# Refining a minibinder against a Bacteroidota lipocalin-like protein

The target was a lipocalin-like domain-containing protein from Bacteroidota, and the sequence used may represent just one domain of it. The binding site spread across several β-strands and their neighbouring loops, with a mix of aromatic, aliphatic and charged side chains.

Target sequence: MKIKIILLTLCTTTFLACVRSPQIEETTVALKGTWQLLSATTLDKGKSTVIDFTKGNKRMIKIINDTHFAFLNHDLDTAKNSNDRFDAGGGRYKLAGNEYTEYLDFYKDKNWEGKTFNFKVSIHKDTLIQTGMEKVEAAGVDRVITEKYVRVKENLH

Starting minibinder, 91 residues: DDDDLSELTLPNLRRLLRRLAEQYRDEVRSDEVEEIMREAERALRRAEDDGDIEELLDMLRKLYRFQKRFGRAFPIPNEDAIERIFDRAEQ

Predicted structure:
């Protein structure tokens, strides 16, 4: 009886050690901060478009705090008339590992406002890559978009 | 020159197309956009020759719809003026 109990205990201990598989908790991406957009690439039915934000005078930043994201997108052209291209929006977000969900609670275009967008994110040094599907049927949008950002330094003088 | 870009006129359509072309020249890589822009330039030349702006207006609609697909990533210059032009063209 003692030998069978020892064998059962050894198997149970070994099995518990194996069953206690590592919860591979992927390190949560350090997404909080201010990010400046470098490029946006879309794929729509095999057609690719690249928008290069390092050219011209345009700037898009995304600010992410504990609970919300916001973006400001402006052509910094010094034109003082109706040529200004300004866009802004934001909302709540969730982050689980590298899975980043945006709830676009605030946006001027009602075809986009109230939509949910799921992305995967990764950070390498100061570079953020955000990739996911955007589907907004009323706007004719059904694509994969990849956005590349650089971190903006916190201590600006 | 104090232009109302929302008037449905050939000079306004030319001005709007030129602003979109300037934005696209250095900032956007897309075979689709390059094709639309080439056709829009041809439509502009035809409209300048015969005064018929309908084809040029159709090209502006194509560019507008293409650019709307970018939404928050790529705002449309003079969006309100373009939308008013489309409304006036429907009347």
């Amino acid at each position: 009886m003692k030998i069978k109990i020892i064998l059962l205990t050894l198997c149970t201990t070994t099995f518990l050690a194996c069953v206690r598989s590592p919860q591979i908790e992927e390190t949560t991406v350090a997404l909080k901060g201010t990010w400046q957009l470098l490029s946006a690439t879309t794929l729509d039915k095999g057609k690719s478009t690249v928008i290069d934000f390092t050219k011209g005078n345009k700037r898009m930043i995304k600010i992410i705090n504990d609970t919300h994201f916001a973006f400001l997108n402006h052509d910094l052209d010094t034109a003082k008339n109706s040529n200004d291209r300004f866009d802004a929006g934001g909302g709540r977000y969730k982050l689980a590992g590298n899975e980043y969900t945006e709830y676009l609670d605030f946006y001027k275009d009602k075809n986009w406002e109230g939509k949910t967008f799921n992305f995967k994110v990764s950070i390498h040094k100061d570079t953020l890559i955000q990739t996911g599907m955007e589907k907004v049927e009323a706007a004719g949008v059904d694509r994969v978009i990849t956005e590349k950002y650089v971190r903006v330094k916190e201590n600006l003088h | 020159d104090d232009d109302d870009l929302s008037e449905l006129t050939l000079p306004n359509l030319r001005r709007l197309l030129r602003r979109l072309a300037e934005q696209y020249r250095d900032e956007v890589r897309s075979d689709e956009v390059e094709e639309i822009m080439r056709e829009a330039e041809r439509a502009l030349r035809r409209a300048e020759d015969d005064g018929d702006i309908e084809e040029l207006l159709d090209m502006l609609r194509k560019l507008y719809r293409f650019q709307k697909r970018f939404g928050r990533a790529f705002p449309i210059p003079n969006e309100d003026a373009i939308e008013r032009i489309f409304d006036r063209a429907e009347q």

All structures and outcomes here were computed from predicted models of the binding interface, and none was measured. Each step altered the best design so far, called the baseline, and was compared with it. Substitutions always refer to the binder.

## The N-terminus and the interface margins

Step 1 tried Leu5Gln, and predicted affinity was lower. Leu5, in the binder's N-terminal loop, had no consistent contact with the target, yet the variant could not be placed reliably. The leucine may have supported the binder's own fold, and it was retained.

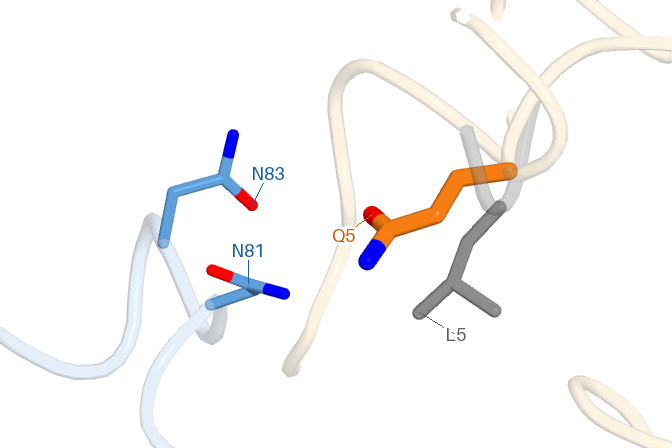
Leu5Gln with target Asn81 and Asn83, showing the old side chain in gray, the new one in orange and target residues in blue. Here and below, any dashes link polar atoms that lie close in one sampled model; the text counts only contacts that most of the models share.

With Pro77Ala in step 2, predicted affinity was higher. This loop proline had rested against target Arg85, whereas alanine only grazed target Asp75 and Arg85. Contacts did not explain the gain, though removing the ring may have let the backbone relax. The variant became the baseline.

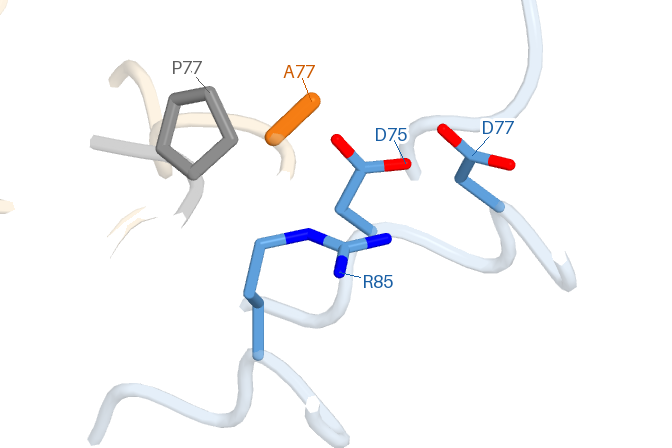
Pro77Ala with target Asp75, Asp77 and Arg85.

Step 3, Phe66Leu, left predicted affinity essentially unchanged. The phenylalanine on helix 3 had leaned on target Thr49, while leucine made no lasting contact. That packing appeared dispensable, but with nothing gained, Phe66 stayed.

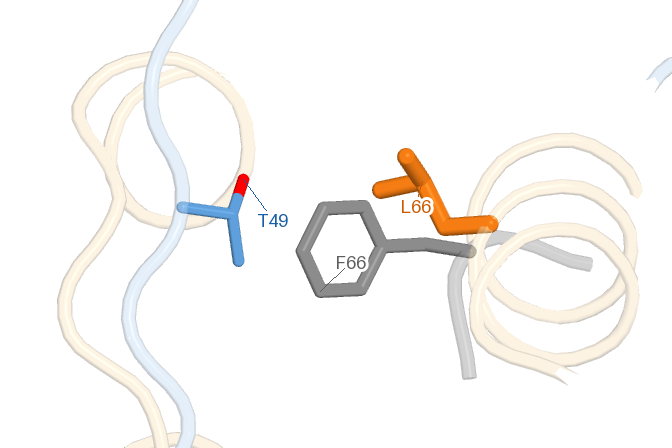
Phe66Leu beside target Thr49.

## The ends of helices 1 and 3

Glu27Asp came in step 4 and gave much lower predicted affinity. At the end of helix 1, Glu27 had formed a backbone-to-backbone hydrogen bond with target Asp52, lain against target Lys55 and Gly56, and made a salt bridge with target Lys58. The variant had no dependable binding pose and was dropped. Aspartate keeps the charge but is one methylene shorter, which suggested that reach mattered.

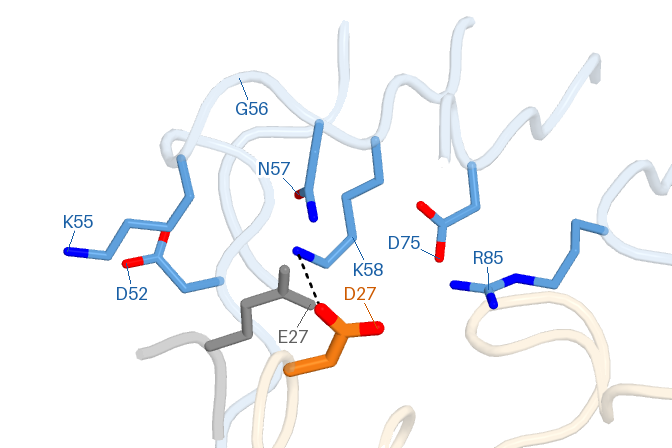
Glu27Asp among target Asp52, Lys55, Gly56 and Lys58.

Step 5 combined Phe70Leu, Phe74His and Pro75Ala, and predicted affinity came out higher. On helix 3, Phe70 had contacted target Thr42, Thr49 and Ile51; the smaller leucine kept Ile51 and gained a backbone hydrogen bond to target Arg143. In the following loop, His74 preserved the packing against target Ile51, and its polar ring hydrogen-bonded to target Lys58, which phenylalanine had simply rested against. Ala75 lay against target Arg85, where proline had touched target Asn73. All three were carried forward, and none could be credited alone.

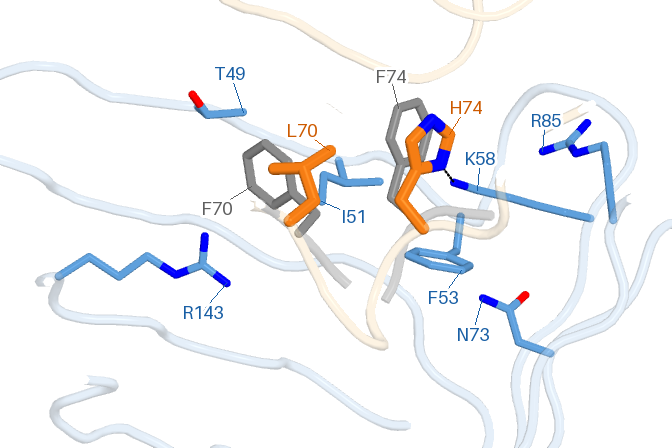
Phe70Leu and Phe74His with target Thr49, Ile51, Lys58 and Arg143.

Step 6 reversed a charge on helix 3 with Arg69Glu, and predicted affinity was far lower. Both residues packed against target Val141 and made a backbone hydrogen bond to target Arg143, so the direct contacts did not explain it. Electrostatics may have contributed, especially as binder Glu27 now sat near the similarly charged target Asp75. Arg69 remained.

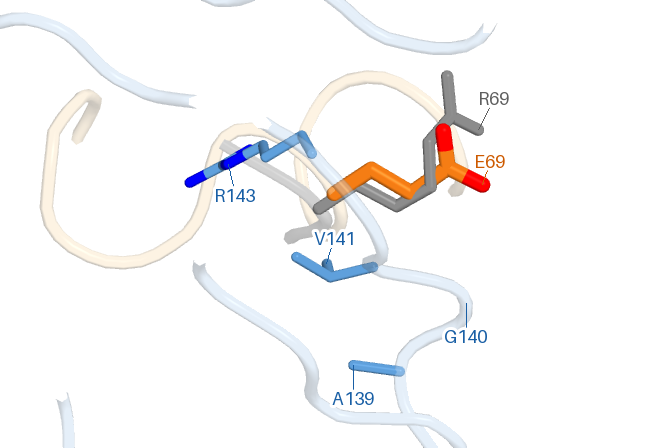
Arg69Glu with target Ala139, Gly140, Val141 and Arg143.

## The binder loops along the target strands

For Ala73Gln in step 7, predicted affinity was about the same. Alanine had only brushed the target, while glutamine reached target Leu37 and Ala40, hydrogen-bonded to target Glu147 and made a backbone hydrogen bond to target Asn73. However, binder His74 lost its bond to target Lys58, and binder Glu27 left target Gly56. Gains and losses may have cancelled, and the baseline stood.

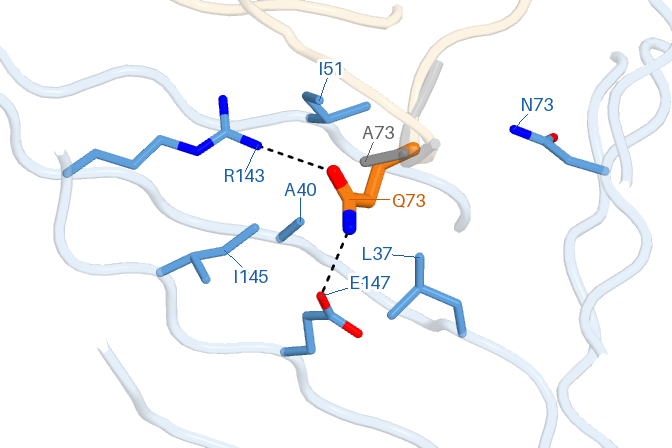
Ala73Gln with target Leu37, Ala40, Asn73 and Glu147.

Step 8 introduced Ser30Asp, which lowered predicted affinity. Serine, in the loop after helix 1, had sat against target Thr49; aspartate did too and added a hydrogen bond to it. The cost of partly shielding a charge from water may have outweighed that bond. Ser30 was kept.

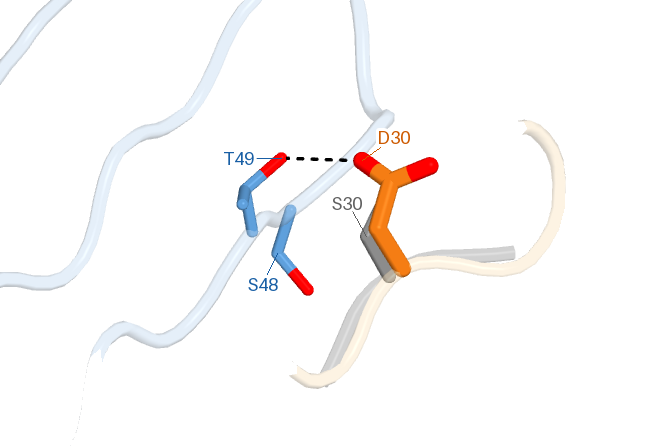
Ser30Asp beside target Ser48 and Thr49.

Arg72Pro, in step 9, raised predicted affinity. Arginine had lain against target Phe71 and Tyr107 and formed salt bridges with target Glu102 and Glu134. Proline gave up those bridges, kept the aromatic contacts and added target Trp112. Next door, binder Ala73 settled onto target Met60 and Phe71 and gained a backbone hydrogen bond to target Asn73, although some contacts elsewhere disappeared. A compact, nonpolar ring probably suited this aromatic patch and helped shape the loop. Pro72 joined the baseline.

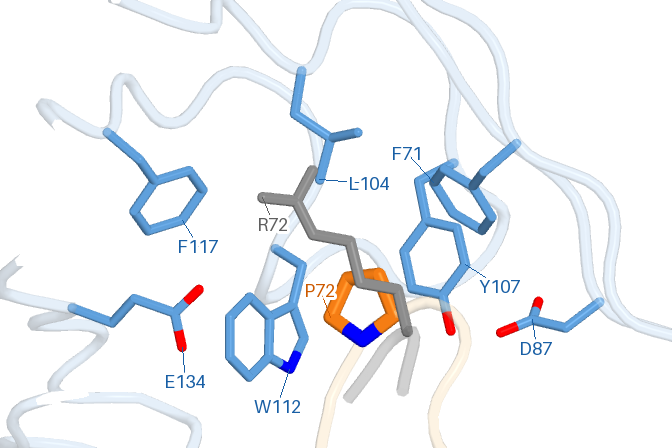
Arg72Pro with target Phe71, Tyr107, Trp112 and Glu134.

## Helix 1 and the loop after helix 3

Step 10 made Glu27Asp, Ala73Gln and Glu90Asp together, and the result was lower predicted affinity. Asp27 kept the backbone bond to target Asp52 and the salt bridge to target Lys58, but lacked the bridge that Glu27 by now made to target Arg85. Gln73 traded target Met60 and Phe71 for target Ala40, Phe53 and Glu147, the very partners that binder His74 lost, suggesting that the neighbours competed for space. Position 90, on helix 4, had no stable contact either way. The set was discarded.

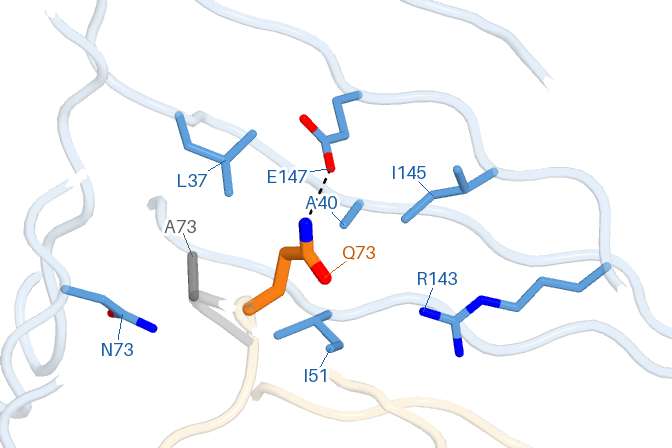
Ala73Gln with target Ala40, Ile51, Asn73 and Glu147.

Step 11 tested Glu27Asp alone, and predicted affinity was again lower. The links to target Asp52 and Lys58 survived, but the salt bridge to target Arg85 and the packing against target Lys55 and Gly56 did not. Although milder than in step 4, the loss also fitted a need for the longer side chain, and Glu27 stayed.

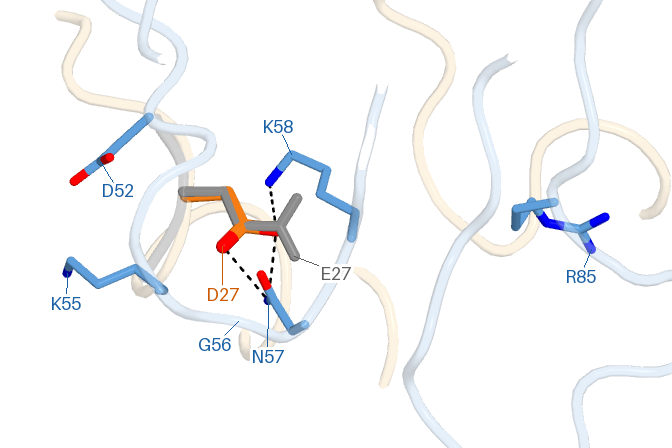
Glu27Asp with target Asp52, Lys55, Lys58 and Arg85.

Together, Arg19Gln, Ala73Gln and His74Ile made predicted affinity much lower in step 12. Position 19, on helix 1, only skimmed the target before and after. Gln73 bonded to target Glu147 but lost alanine's packing and its backbone bonds to target Asn73 and Asp87. Ile74 retained target Ile51 while losing histidine's contacts with target Ala40, Phe53 and Glu147. Binder Ile76 and Asn78 also lost hydrogen bonds, so the whole loop seemed less well seated. No single substitution could be blamed, and none was kept.

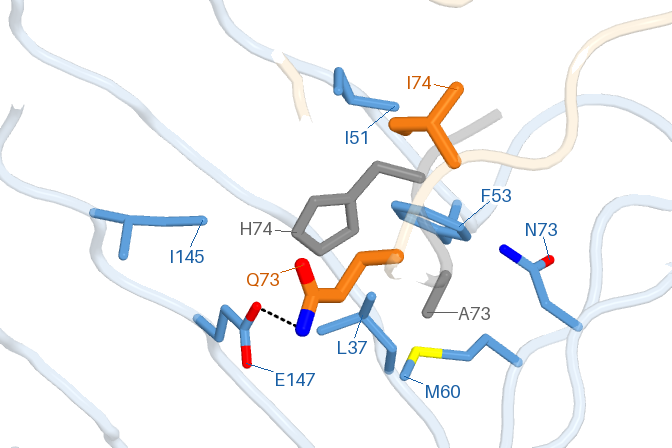
Ala73Gln and His74Ile with target Ile51, Phe53, Met60, Asn73 and Glu147.

In step 13, Ala77Tyr produced higher predicted affinity. Alanine had made only glancing contact with target Asn83 and Arg85, and tyrosine merely grazed Arg85, so its own contacts offered no explanation. The effect may have been indirect: binder Ala75 gained a backbone hydrogen bond to target Lys58, while binder Glu27 stopped packing against that lysine. Tyr77 was carried forward.

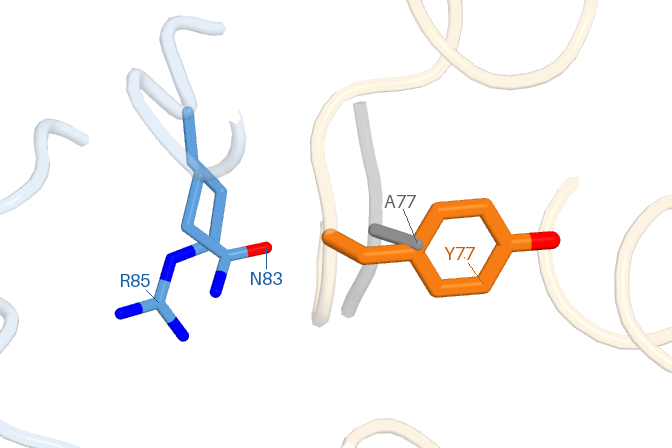
Ala77Tyr near target Asn83 and Arg85.

## Around target Ile51, Phe71 and Val141

Step 14 was Val28Asp, with far lower predicted affinity. Valine, just past helix 1, had nestled against target Ile51, and the variant could not be positioned with confidence. A carboxylate was probably a poor partner for that hydrocarbon side chain. Val28 was retained.

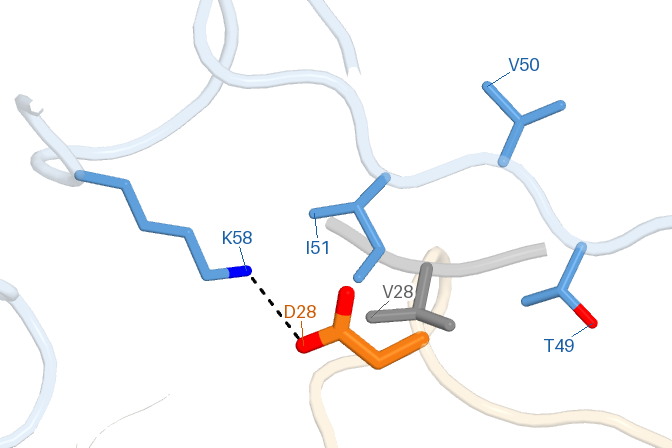
Val28Asp with target Thr49, Val50, Ile51 and Lys58.

After Leu70Tyr in step 15, predicted affinity was much lower. Tyrosine touched target Thr42, Thr49 and Ile51, as the original phenylalanine had, and hydrogen-bonded to Thr49, but it lost leucine's backbone bond to target Arg143. Binder Glu27, Lys68 and Ala73 also lost their respective links to target Arg85, Asp109 and Asn73. The larger ring may have shifted the binder out of alignment, and the baseline kept Leu70.

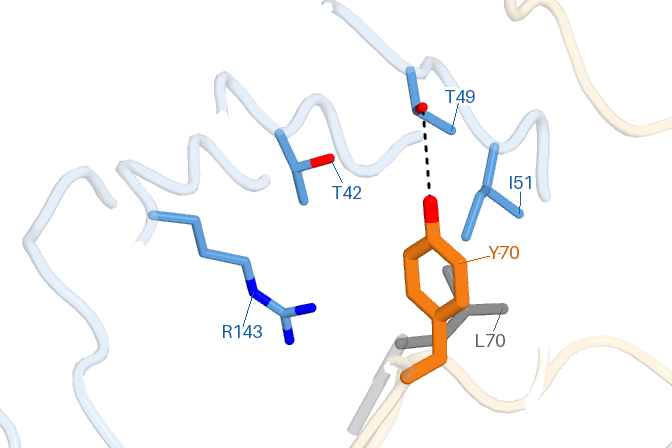
Leu70Tyr with target Thr42, Thr49, Ile51 and Arg143.

Pro72Ile, in step 16, sent predicted affinity sharply lower. Proline had been lodged among target Phe71, Leu104, Tyr107 and Trp112, whereas the variant yielded no trustworthy pose. Since isoleucine is also nonpolar, proline's shape or backbone restraint probably mattered beyond hydrophobicity. Pro72 stayed.

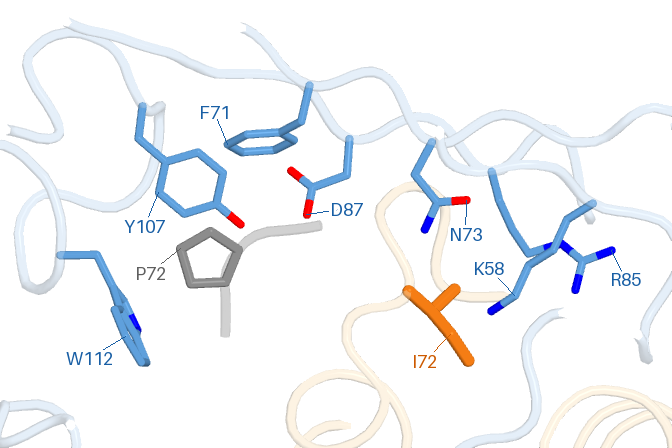
Pro72Ile, overlaid on the earlier design's pose, with target Phe71, Tyr107 and Trp112.

Step 17 tried Arg69Met, and predicted affinity was lower. Methionine reproduced arginine's contacts with target Val141 and Arg143, but binder Ala75, Asn78 and Asp80 lost contacts with target Lys58, Asp84 and Lys108, respectively. A loss with a neutral residue and a large loss with an acidic one suggested a preference for positive charge, although no salt bridge accounted for it. The substitution was not kept.

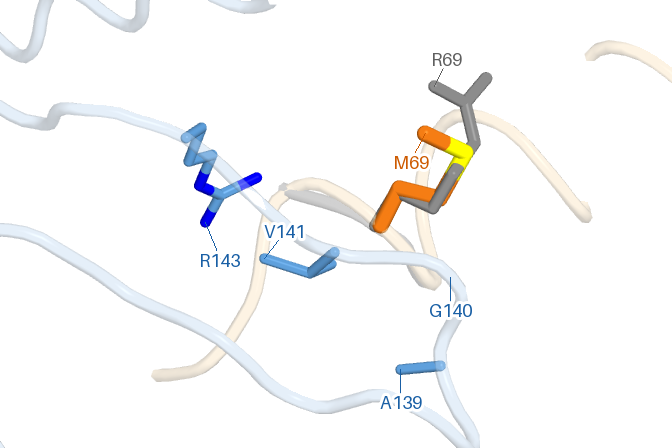
Arg69Met with target Gly140, Val141 and Arg143.

## The interface as a whole

The best design was the baseline set in step 13, which differed from the start by Phe70Leu, Arg72Pro, Phe74His, Pro75Ala and Pro77Tyr. Its predicted affinity was far higher than the starting design's, and its interface was modelled with confidence.

Final sequence: DDDDLSELTLPNLRRLLRRLAEQYRDEVRSDEVEEIMREAERALRRAEDDGDIEELLDMLRKLYRFQKRLGPAHAIYNEDAIERIFDRAEQ

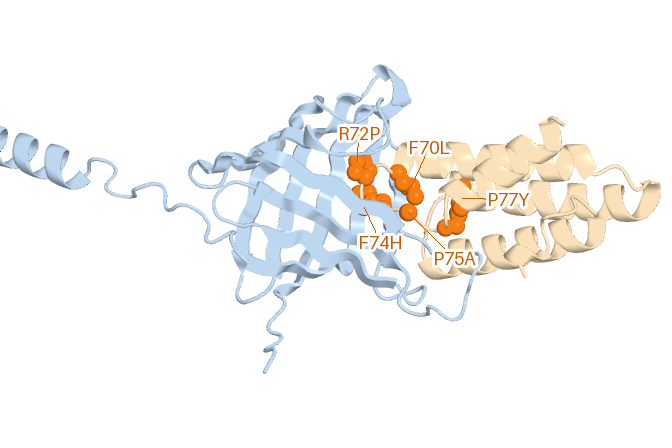
The final complex, with the target in pale blue, the binder in pale orange and side chains that differ from the start as orange spheres.

The predictions favoured a binder with two main gripping segments. In the first, a full-length glutamate at 27 reached target Lys58 and Arg85, nonpolar Val28 covered target Ile51, and the backbone paired with target Val50 and Asp52.

In the second, they favoured arginine at 69, a medium-sized aliphatic residue at 70, proline at 72 against the target's aromatic patch, and a small residue at 73. That left room for His74 to pack and hydrogen-bond to target Glu147, though Leu70, His74 and Ala75 were only ever introduced together. Tyrosine was preferred at 77 despite little direct contact. Salt bridges flanked this segment, from binder Lys68 to target Asp109 and from binder Glu79 and Asp80 to target Lys108.

The models disfavoured aspartate at binder positions 27, 28 or 30, glutamate or methionine at 69, tyrosine at 70, isoleucine at 72 and glutamine at 5. At 70 and 73, bigger side chains that gained contacts at other residues' expense brought no predicted benefit.